# Antibody Fv design against a DUF2283 domain-containing protein

The target is a DUF2283 domain-containing protein from the TACK group: MEKDRIVMSYDKDADTVYISFGKPRKAVSEEIDPYVIVRRDPKTKEMVGITITNFSKYFETKKRLSIETPAS

The starting Fv, numbered sequentially along each chain: VH: QVQLVESGPGLVQPSQSLSITCTVSGFSLTDYLIHWVRQSPGKGLEWLGVIFFDDHSNYNAAFISRLSITKDNSKSQVFFKMNSLQPNDTAVYYCDRLDYGKGPEHYWGQGTLVTVSA VL: DVLMTQSPLSLPVSLGDQASISCRSSQTSLNSNGDDNLEWYLQKPGQSPKLLIYKASNRAYGVPDRFSGSGSGTDFTLKISRVEAEDLGVYYCFQSRGERLTFGGGTKLEIK

Predicted complex (target, then binder):
């Protein structure tokens, strides 16, 4: 896993959290559940970001979010 | 007032690269995502990709191998570069500020026609 | 990928007619808060697309109430109760769930 920082952004109007790992990279999105989208580099399969939609509502019914990171 | 304006080359030869600049005004690129969409006679409207607040970019899987979207926040400019153009890439290219169906605020540029000679 | 299928491809009308346009999605557009990430656009000749409907049934700013959207999940309809000359053009449905953005193929509303 090659990261020098994690950036978290919240869009209040959309109630959406964006999480990015490391330096800016190109990715393709994959929805892994109704609230959670993973962004991956399609060549390496490395996860480079996460989007959490309906962020405030997600934790009304859940207590934690776990997402497996790819081995590096 | 929110405005987006595309500036592109008009004509591109086969196998060459396309560069388009989207200049925005009335908002900051640090606050909003910018999408790229094209419209062609053969395929209609196609979403191509988006650049995020933090310069990460996300793409239609069919285009990611030859398309790069970058930006310069201080110049209020988004840059679109696509390689290896073919005649079926002839289209009007738009940059957009979209709400992803979450609200009524949508802003499209006027579009720029790119013709790839046969 | 999500496929968006519109019908009809061409819809000839007389002014004052009702018009109805269908859009079907290969996957649900319904998101986790119960809203459909489904929009309708109108593109008039020589113009960029303009938003008419968002969240399947909400009219965008300045859109006349003769436009109405309905449906949920995978099946959606746009209706125009009395077609006016300014309504002519191509109508597109659009879905955006999952950061995968897909337009329908379009329906051309034109004079008979």
């Amino acid at each position: 896993m090659e990261k020098d920082r994690i950036v978290m952004s919240y869009d209040k109007d959309a109630d959406t959290v964006y999480i990015s790992f490391g330096k800016p990279r190109k990715a393709v999105s994959e929805e892994i559940d109704p609230y959670v989208i993973v962004r991956r580099d399609p060549k390496t399969k490395e996860m480079v970001g996460i989007t959490i939609t309906n962020f405030s509502k997600y934790f009304e019914t859940k207590k934690r979010l776990s997402i497996e990171t790819p081995a590096s | 007032q929110v405005q987006l304006v595309e500036s592109g080359p008009g004509l591109v030869q086969p196998s060459q690269s396309l560069s388009i600049t989207c200049t925005v005004s009335g908002f900051s690129l640090t606050d909003y995502l910018i999408h790229w969409v094209r419209q062609s006679p053969g395929k209609g409207l196609e979403w191509l990709g988006v650049i995020f607040f933090d310069d990460h970019s996300n793409y239609n899987a069919a285009f990611i191998s030859r398309l790069s979207i970058t930006k310069d926040n201080s110049k209020s400019q988004v840059f679109f570069k696509m390689n290896s153009l073919q005649p079926n890439d002839t289209a009007v290219y738009y940059c957009d500020r979209l709400d992803y169906g979450k609200g009524p605020e949508h802003y499209w540029g006027q579009g720029t026609l790119v013709t790839v000679s046969a | 990928d999500v496929l968006m299928t519109q019908s009809p491809l061409s819809l000839p009308v007389s002014l004052g007619d009702q018009a109805s346009i269908s859009c079907r999605s290969s996957q649900t557009s319904l998101n986790s808060n119960g809203d459909d990430n489904l929009e309708w656009y109108l593109q008039k000749p020589g113009q960029s697309p303009k938003l008419l409907i968002y969240k399947a049934s909400n009219r965008a700013y300045g859109v006349p109430d003769r436009f109405s959207g309905s449906g949920s999940g995978t099946d959606f309809t746009l209706k125009i109760s009395r077609v006016e000359a300014e309504d002519l053009g191509v109508y597109y449905c659009f879905q955006s769930r999952g950061e995968r953005l897909t337009f329908g193929g379009g329906t051309k509303l034109e004079i008979k």

All structures here are modeled, and every effect on binding is a prediction from them, not a measurement.

## CDR-H2 and the VL loops

Round 1 changes VH Phe53 to Gly and VH Ser57 to Ile, which is predicted to make the interaction much weaker than for the baseline, initially the starting design. In CDR-H2, Phe53 rests against target Ser9 and Tyr18, while Ser57 pairs backbones with target Arg25 and Ala27. The variant cannot be placed reliably, so its contacts are unknown.

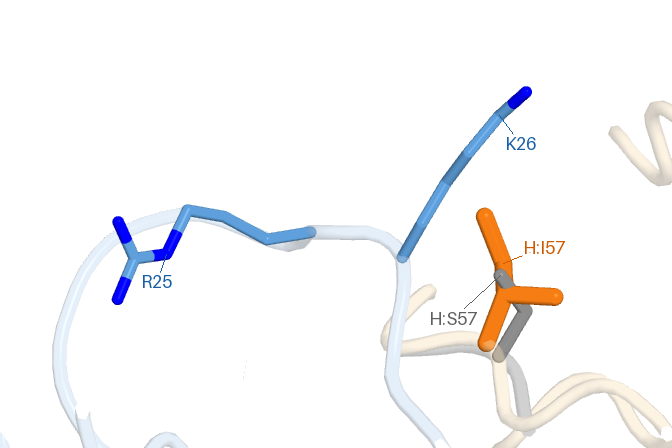
VH Ser57 to Ile near target Arg25 and Lys26, with the old side chain gray, the new one orange and target residues blue. Each close-up shows one of several predicted models, with close polar atoms joined by dashes; the description keeps to bonds found in a majority of the models.

In round 2, the variant with VH Asp54 to Gly and VL Ser32 to Arg is predicted to associate far less readily. Gly54 has no side chain to hydrogen-bond with target Ser20. In CDR-L1, Arg32 still meets target Pro34 but gives up serine's contacts with Tyr35 and Asn54.

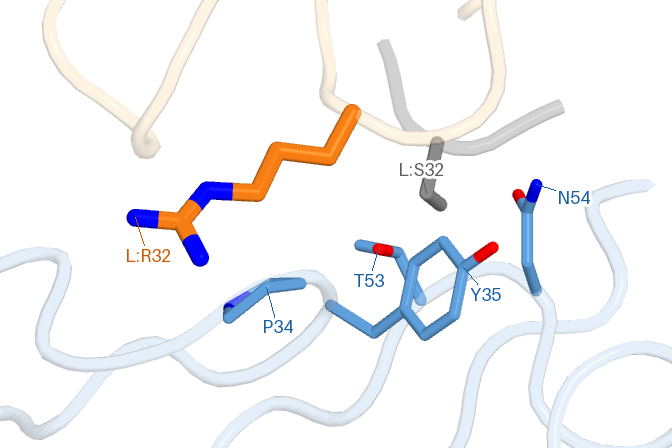
VL Ser32 to Arg beside target Pro34, Tyr35 and Asn54.

For round 3, VL Arg97 to Lys with VL Glu99 to Asp, predicted affinity falls. These CDR-L3 residues keep their salt bridges to target Glu31 and Arg39, respectively. The shorter Asp99, however, loses target Ile37 and Thr51, suggesting that reach matters as well as charge.

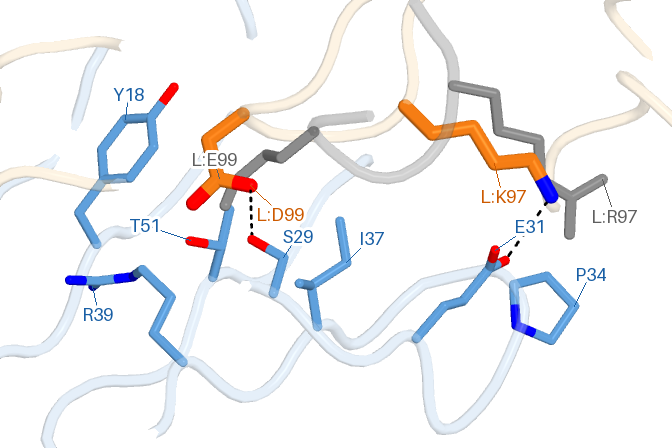
VL Arg97 to Lys and Glu99 to Asp among target Ser29, Glu31, Ile37, Arg39 and Thr51.

## CDR-H3 and CDR-L1

With VH Tyr100 to Pro and VL Asn31 to Asp in round 4, predicted binding is stronger, and this becomes the baseline. VH position 100 makes no lasting contact either way, and VL position 31 only grazes target Asn54. VL Asn33 gains a hydrogen bond to target Lys57, so the benefit may be indirect.

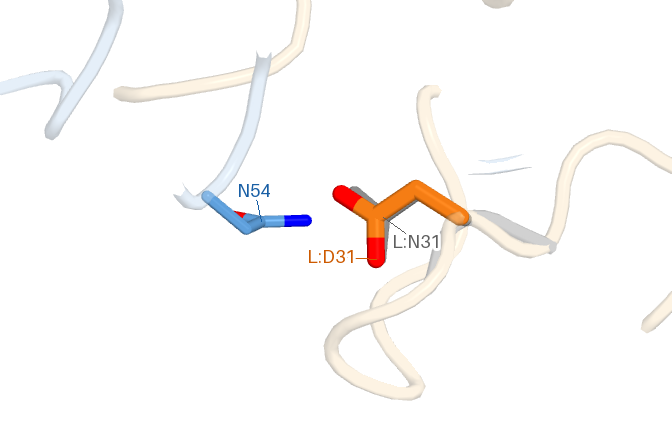
VL Asn31 to Asp beside target Asn54.

Round 5, VH Gly103 to Lys and VL Ser32 to Pro, makes the modeled interaction stronger, and both changes carry forward. VH position 103 remains without steady contact. Pro32 trades a hydrogen bond to target Asn54 for packing against it, while keeping Pro34 and Tyr35. Its ring may suit these ring-shaped neighbors and stiffen the loop. VH Pro100 also replaces VH Lys102 against target Ala14.

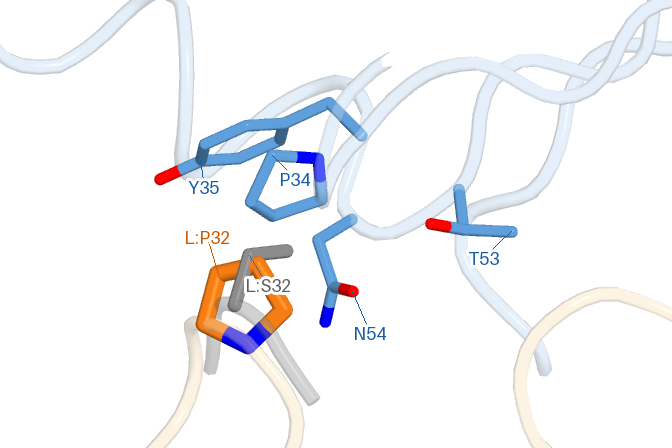
VL Ser32 to Pro beside target Pro34, Tyr35 and Asn54.

## The backbone pairing around target Ala27

In round 6, VH Asn58 to His, Tyr59 to Thr and Gly101 to Leu give a variant predicted to associate far less readily. His58 keeps hydrogen bonding to target Ser29 but leaves Arg39. Thr59 still pairs with target Ala27 but lacks the ring that lay against Lys26. Leu101 displaces VH Pro100 at target Ala14, and VH Asp99 comes near target Asp11, a potentially repulsive pairing.

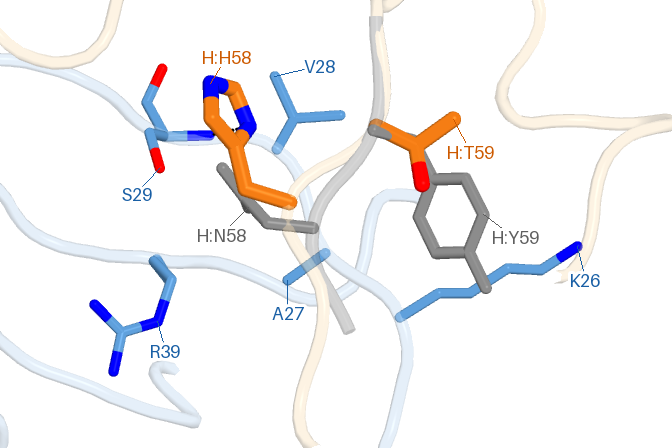
VH Asn58 to His and Tyr59 to Thr along target Lys26, Ala27, Val28, Ser29 and Arg39.

For round 7, VH Ser57 to Glu, VH Pro100 to Tyr and VL Asn37 to Tyr, computed affinity falls. Glu57 preserves the backbone pairing and adds contact with target Lys26, but no salt bridge. The tyrosines merely brush target Ala14 and Asn54, respectively, so proline's packing on Ala14 goes unreplaced.

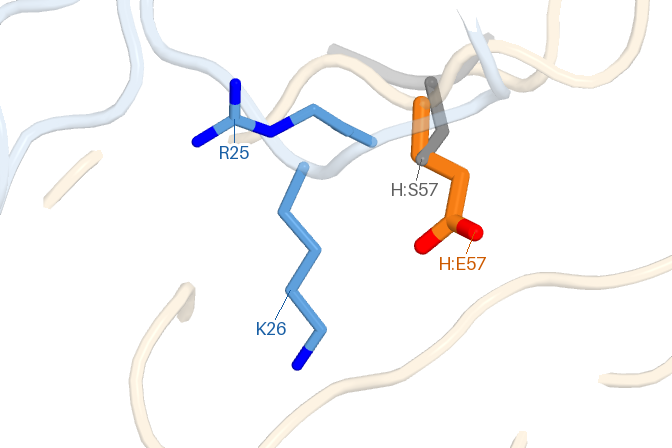
VH Ser57 to Glu beside target Arg25 and Lys26.

With VH Ser57 to Asp and VL Arg97 to Ser in round 8, predicted binding is much weaker. Asp57 touches target Lys26 but drops the backbone bond to Arg25. Ser97, short and neutral, cannot form the salt bridge with target Glu31.

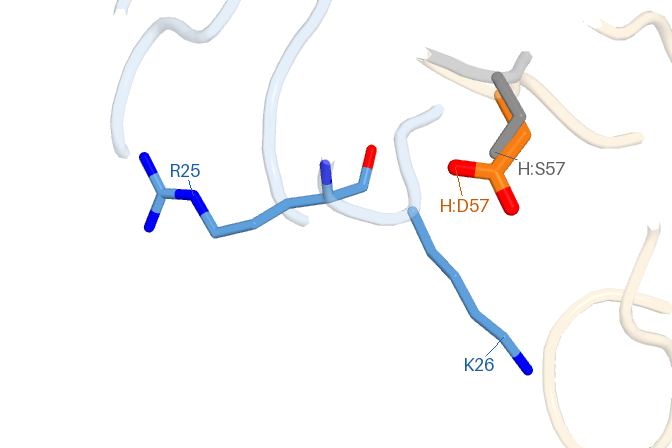
VH Ser57 to Asp beside target Arg25 and Lys26.

Round 9, VH Tyr59 to Trp, Pro100 to Phe and Gly101 to Lys, makes the predicted interaction much weaker. Trp59 keeps tyrosine's contacts, but VH Asn58 and framework Ile64 lose target Val28, and VH Ser68 loses its bond to target Lys26. The larger ring may disturb this surface. In CDR-H3, Phe100 disengages while Lys101 meets target Asp13 and Ala14.

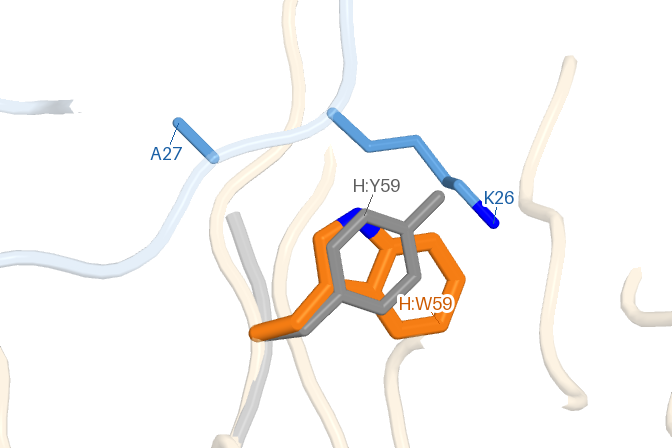
VH Tyr59 to Trp beside target Lys26 and Ala27.

## The patch around target Tyr35

In round 10, the variant with VH Ser57 to Thr, VH Pro100 to Tyr and VL Pro32 to Ser is predicted to associate less readily. Thr57 preserves the backbone pairing, and Ser32 adds hydrogen bonds to target Pro34, Asn54 and Lys57. Extra polar contacts do not ensure a gain; losing proline's rigidity or the packing on target Ala14 may outweigh them.

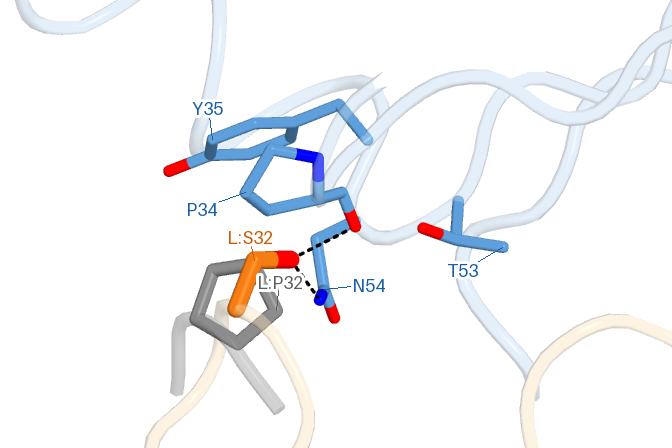
VL Pro32 to Ser beside target Pro34, Tyr35 and Asn54.

For round 11, VH Gly101 to Met, VL Pro32 to Asp and VL Gly98 to Thr, predicted affinity falls sharply. Asp32 hydrogen-bonds to target Tyr35 and reaches Lys57 but leaves Pro34. Thr98 settles against target Ile37, while Met101 only skims Asp13. As with Leu and Lys at VH 101, the packing of VH position 100 on target Ala14 disappears, hinting that this loop needs its glycine.

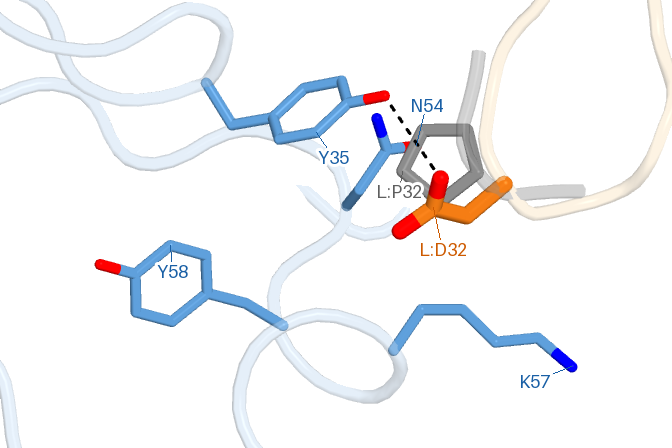
VL Pro32 to Asp near target Tyr35, Asn54 and Lys57, with the old binder laid onto the new pose.

## CDR-H2 side chains and the VL contacts

With VH Phe53 to Met and VH Asp54 to Thr in round 12, modeled binding is much weaker. Met53 retains target Tyr18 but not Ser9, while Thr54 keeps the Ser20 hydrogen bond and adds Val7. VH His56 loses contacts with target Gly22 and Lys23, and VH Ser57 with target Arg25, suggesting that the loop sits less snugly.

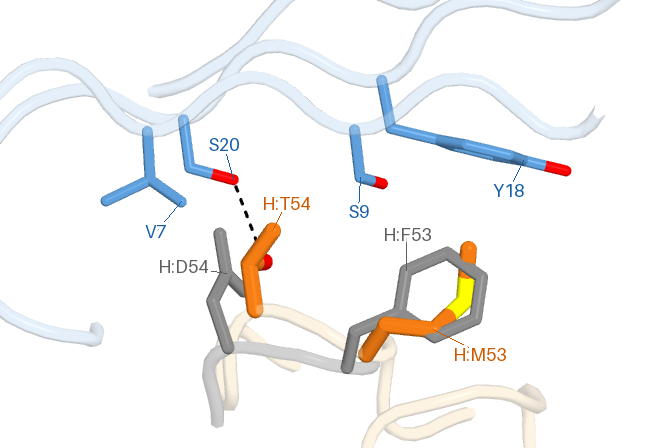
VH Phe53 to Met and Asp54 to Thr near target Val7, Ser9, Tyr18 and Ser20.

Round 13, VH Phe52 to Met, VH His56 to Leu and VL Arg97 to Tyr, makes the predicted interaction much weaker. Met52 keeps target Tyr18 and Arg39. Leu56, however, cannot reproduce histidine's hydrogen bonds to the backbone of target Gly22 and Lys23, and Tyr97 touches target Glu31 without pairing charges.

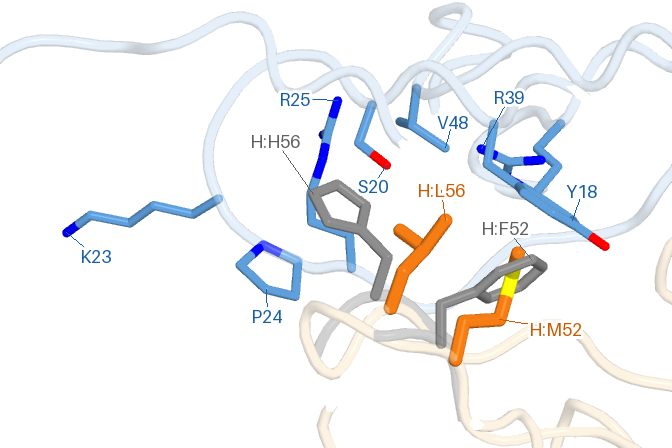
VH Phe52 to Met and His56 to Leu near target Tyr18, Lys23, Pro24, Arg25 and Arg39.

In round 14, the variant with VH Tyr59 to His and VL Arg97 to Lys is predicted to associate less readily. Both keep their target partners, Lys26 and Ala27 for His59 and Glu31 for Lys97, so direct contacts explain little. As with Thr and Trp at VH 59, the bond from VH Ser68 to target Lys26 disappears.

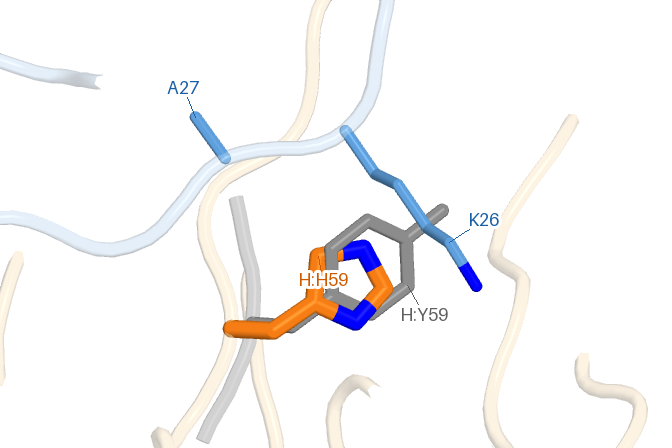
VH Tyr59 to His beside target Lys26 and Ala27.

For round 15, VH His56 to Tyr, VH Tyr59 to Trp and VL Pro32 to Asn, computed affinity falls sharply. No dependable pose emerges. Tyrosine might crowd the target loop around Lys23 that holds histidine, but there are no new contacts to confirm this.

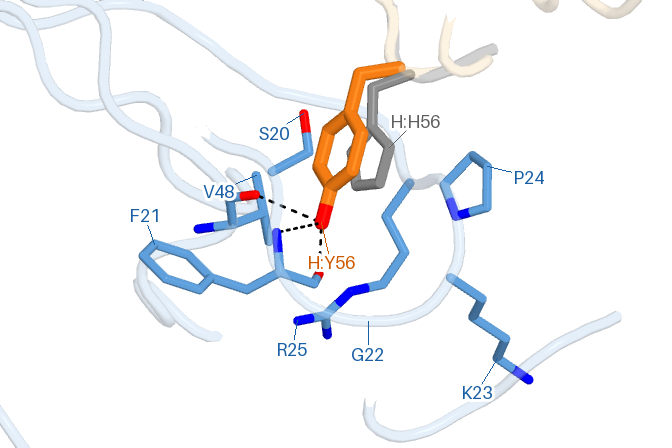
VH His56 to Tyr beside target Ser20, Gly22, Lys23, Pro24 and Arg25.

With VH Asp54 to Asn and VL Glu99 to Ser in round 16, predicted binding is much weaker. Asn54 keeps the bond to target Ser20, yet neighboring VH His56 loses target Lys23. Ser99 appears too short to replace glutamate's hydrogen bonds to target Ser29 and Thr51 or its packing on Ile37.

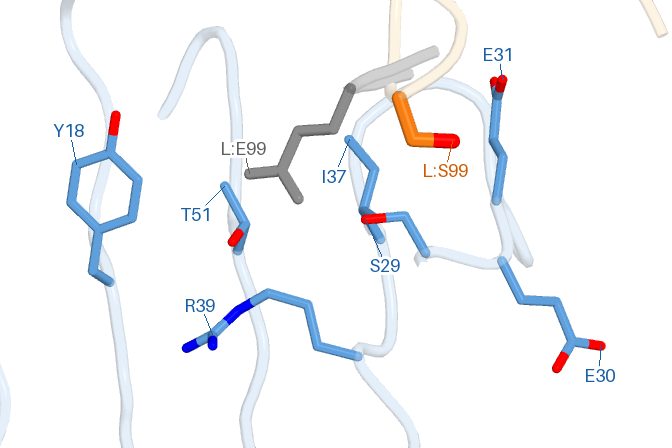
VL Glu99 to Ser near target Ser29, Ile37 and Thr51.

Round 17, VH Phe52 to Leu, VH Pro100 to Ser and VL Asp36 to Asn, makes the predicted interaction stronger, and all three carry forward. Leu52 keeps target Tyr18 and Arg39, Ser100 keeps target Ala14, and VL position 36 has no steady contact. VH Phe53 gains target Asp11, and VL Asn33 packs against target Lys57. The smaller leucine may let CDR-H2 settle, though no change is tested alone.

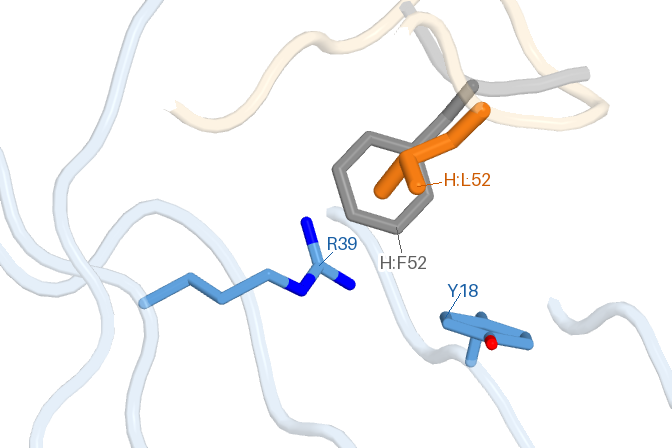
VH Phe52 to Leu beside target Tyr18 and Arg39.

## What the predictions favor

The round 17 design is the best overall, with a confidently modeled interface and much stronger predicted binding than the start. It carries VH Leu52, Ser100 and Lys103, and VL Asp31, Pro32 and Asn36: VH: QVQLVESGPGLVQPSQSLSITCTVSGFSLTDYLIHWVRQSPGKGLEWLGVILFDDHSNYNAAFISRLSITKDNSKSQVFFKMNSLQPNDTAVYYCDRLDSGKKPEHYWGQGTLVTVSA VL: DVLMTQSPLSLPVSLGDQASISCRSSQTSLDPNGDNNLEWYLQKPGQSPKLLIYKASNRAYGVPDRFSGSGSGTDFTLKISRVEAEDLGVYYCFQSRGERLTFGGGTKLEIK

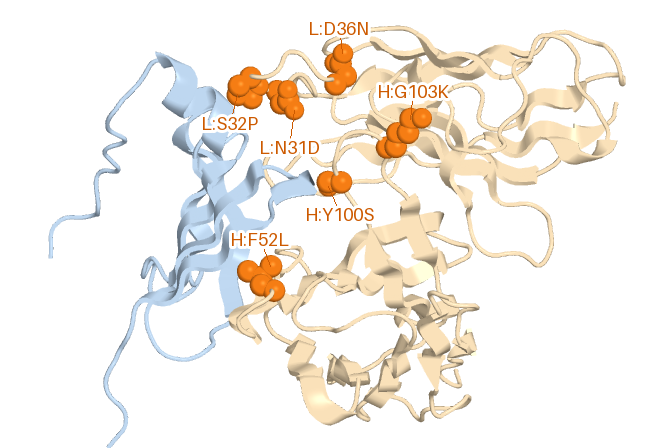
The final complex, with the target pale blue, the binder pale orange and side chains that differ from the start as orange spheres.

Because changes always come in groups, preferences at single positions are inferences. The predictions favor an intact CDR-H2, with VH Ser57 and Tyr59 pairing backbones with target Arg25 and Ala27, supported by VH Asn58 and framework Ile64 on target Val28. They favor hydrophobic VH Leu52 and Phe53 against target Tyr18, VH Asp54 at target Ser20, and a hydrogen-bonding VH His56 at the target loop around Lys23.

On VL, they favor positive Arg97 opposite target Glu31, a long polar Glu99 reaching target Ser29 and Thr51, and compact Pro32 against target Pro34 and Tyr35. Near target Ala14, proline or serine at VH 100 appears suitable. The predictions argue against aromatics at VH 100, long side chains at VH 101, enlarging VH Ser57, shortening VL Glu99, and even conservative replacements of VH Asp54, VH Tyr59 or VL Arg97.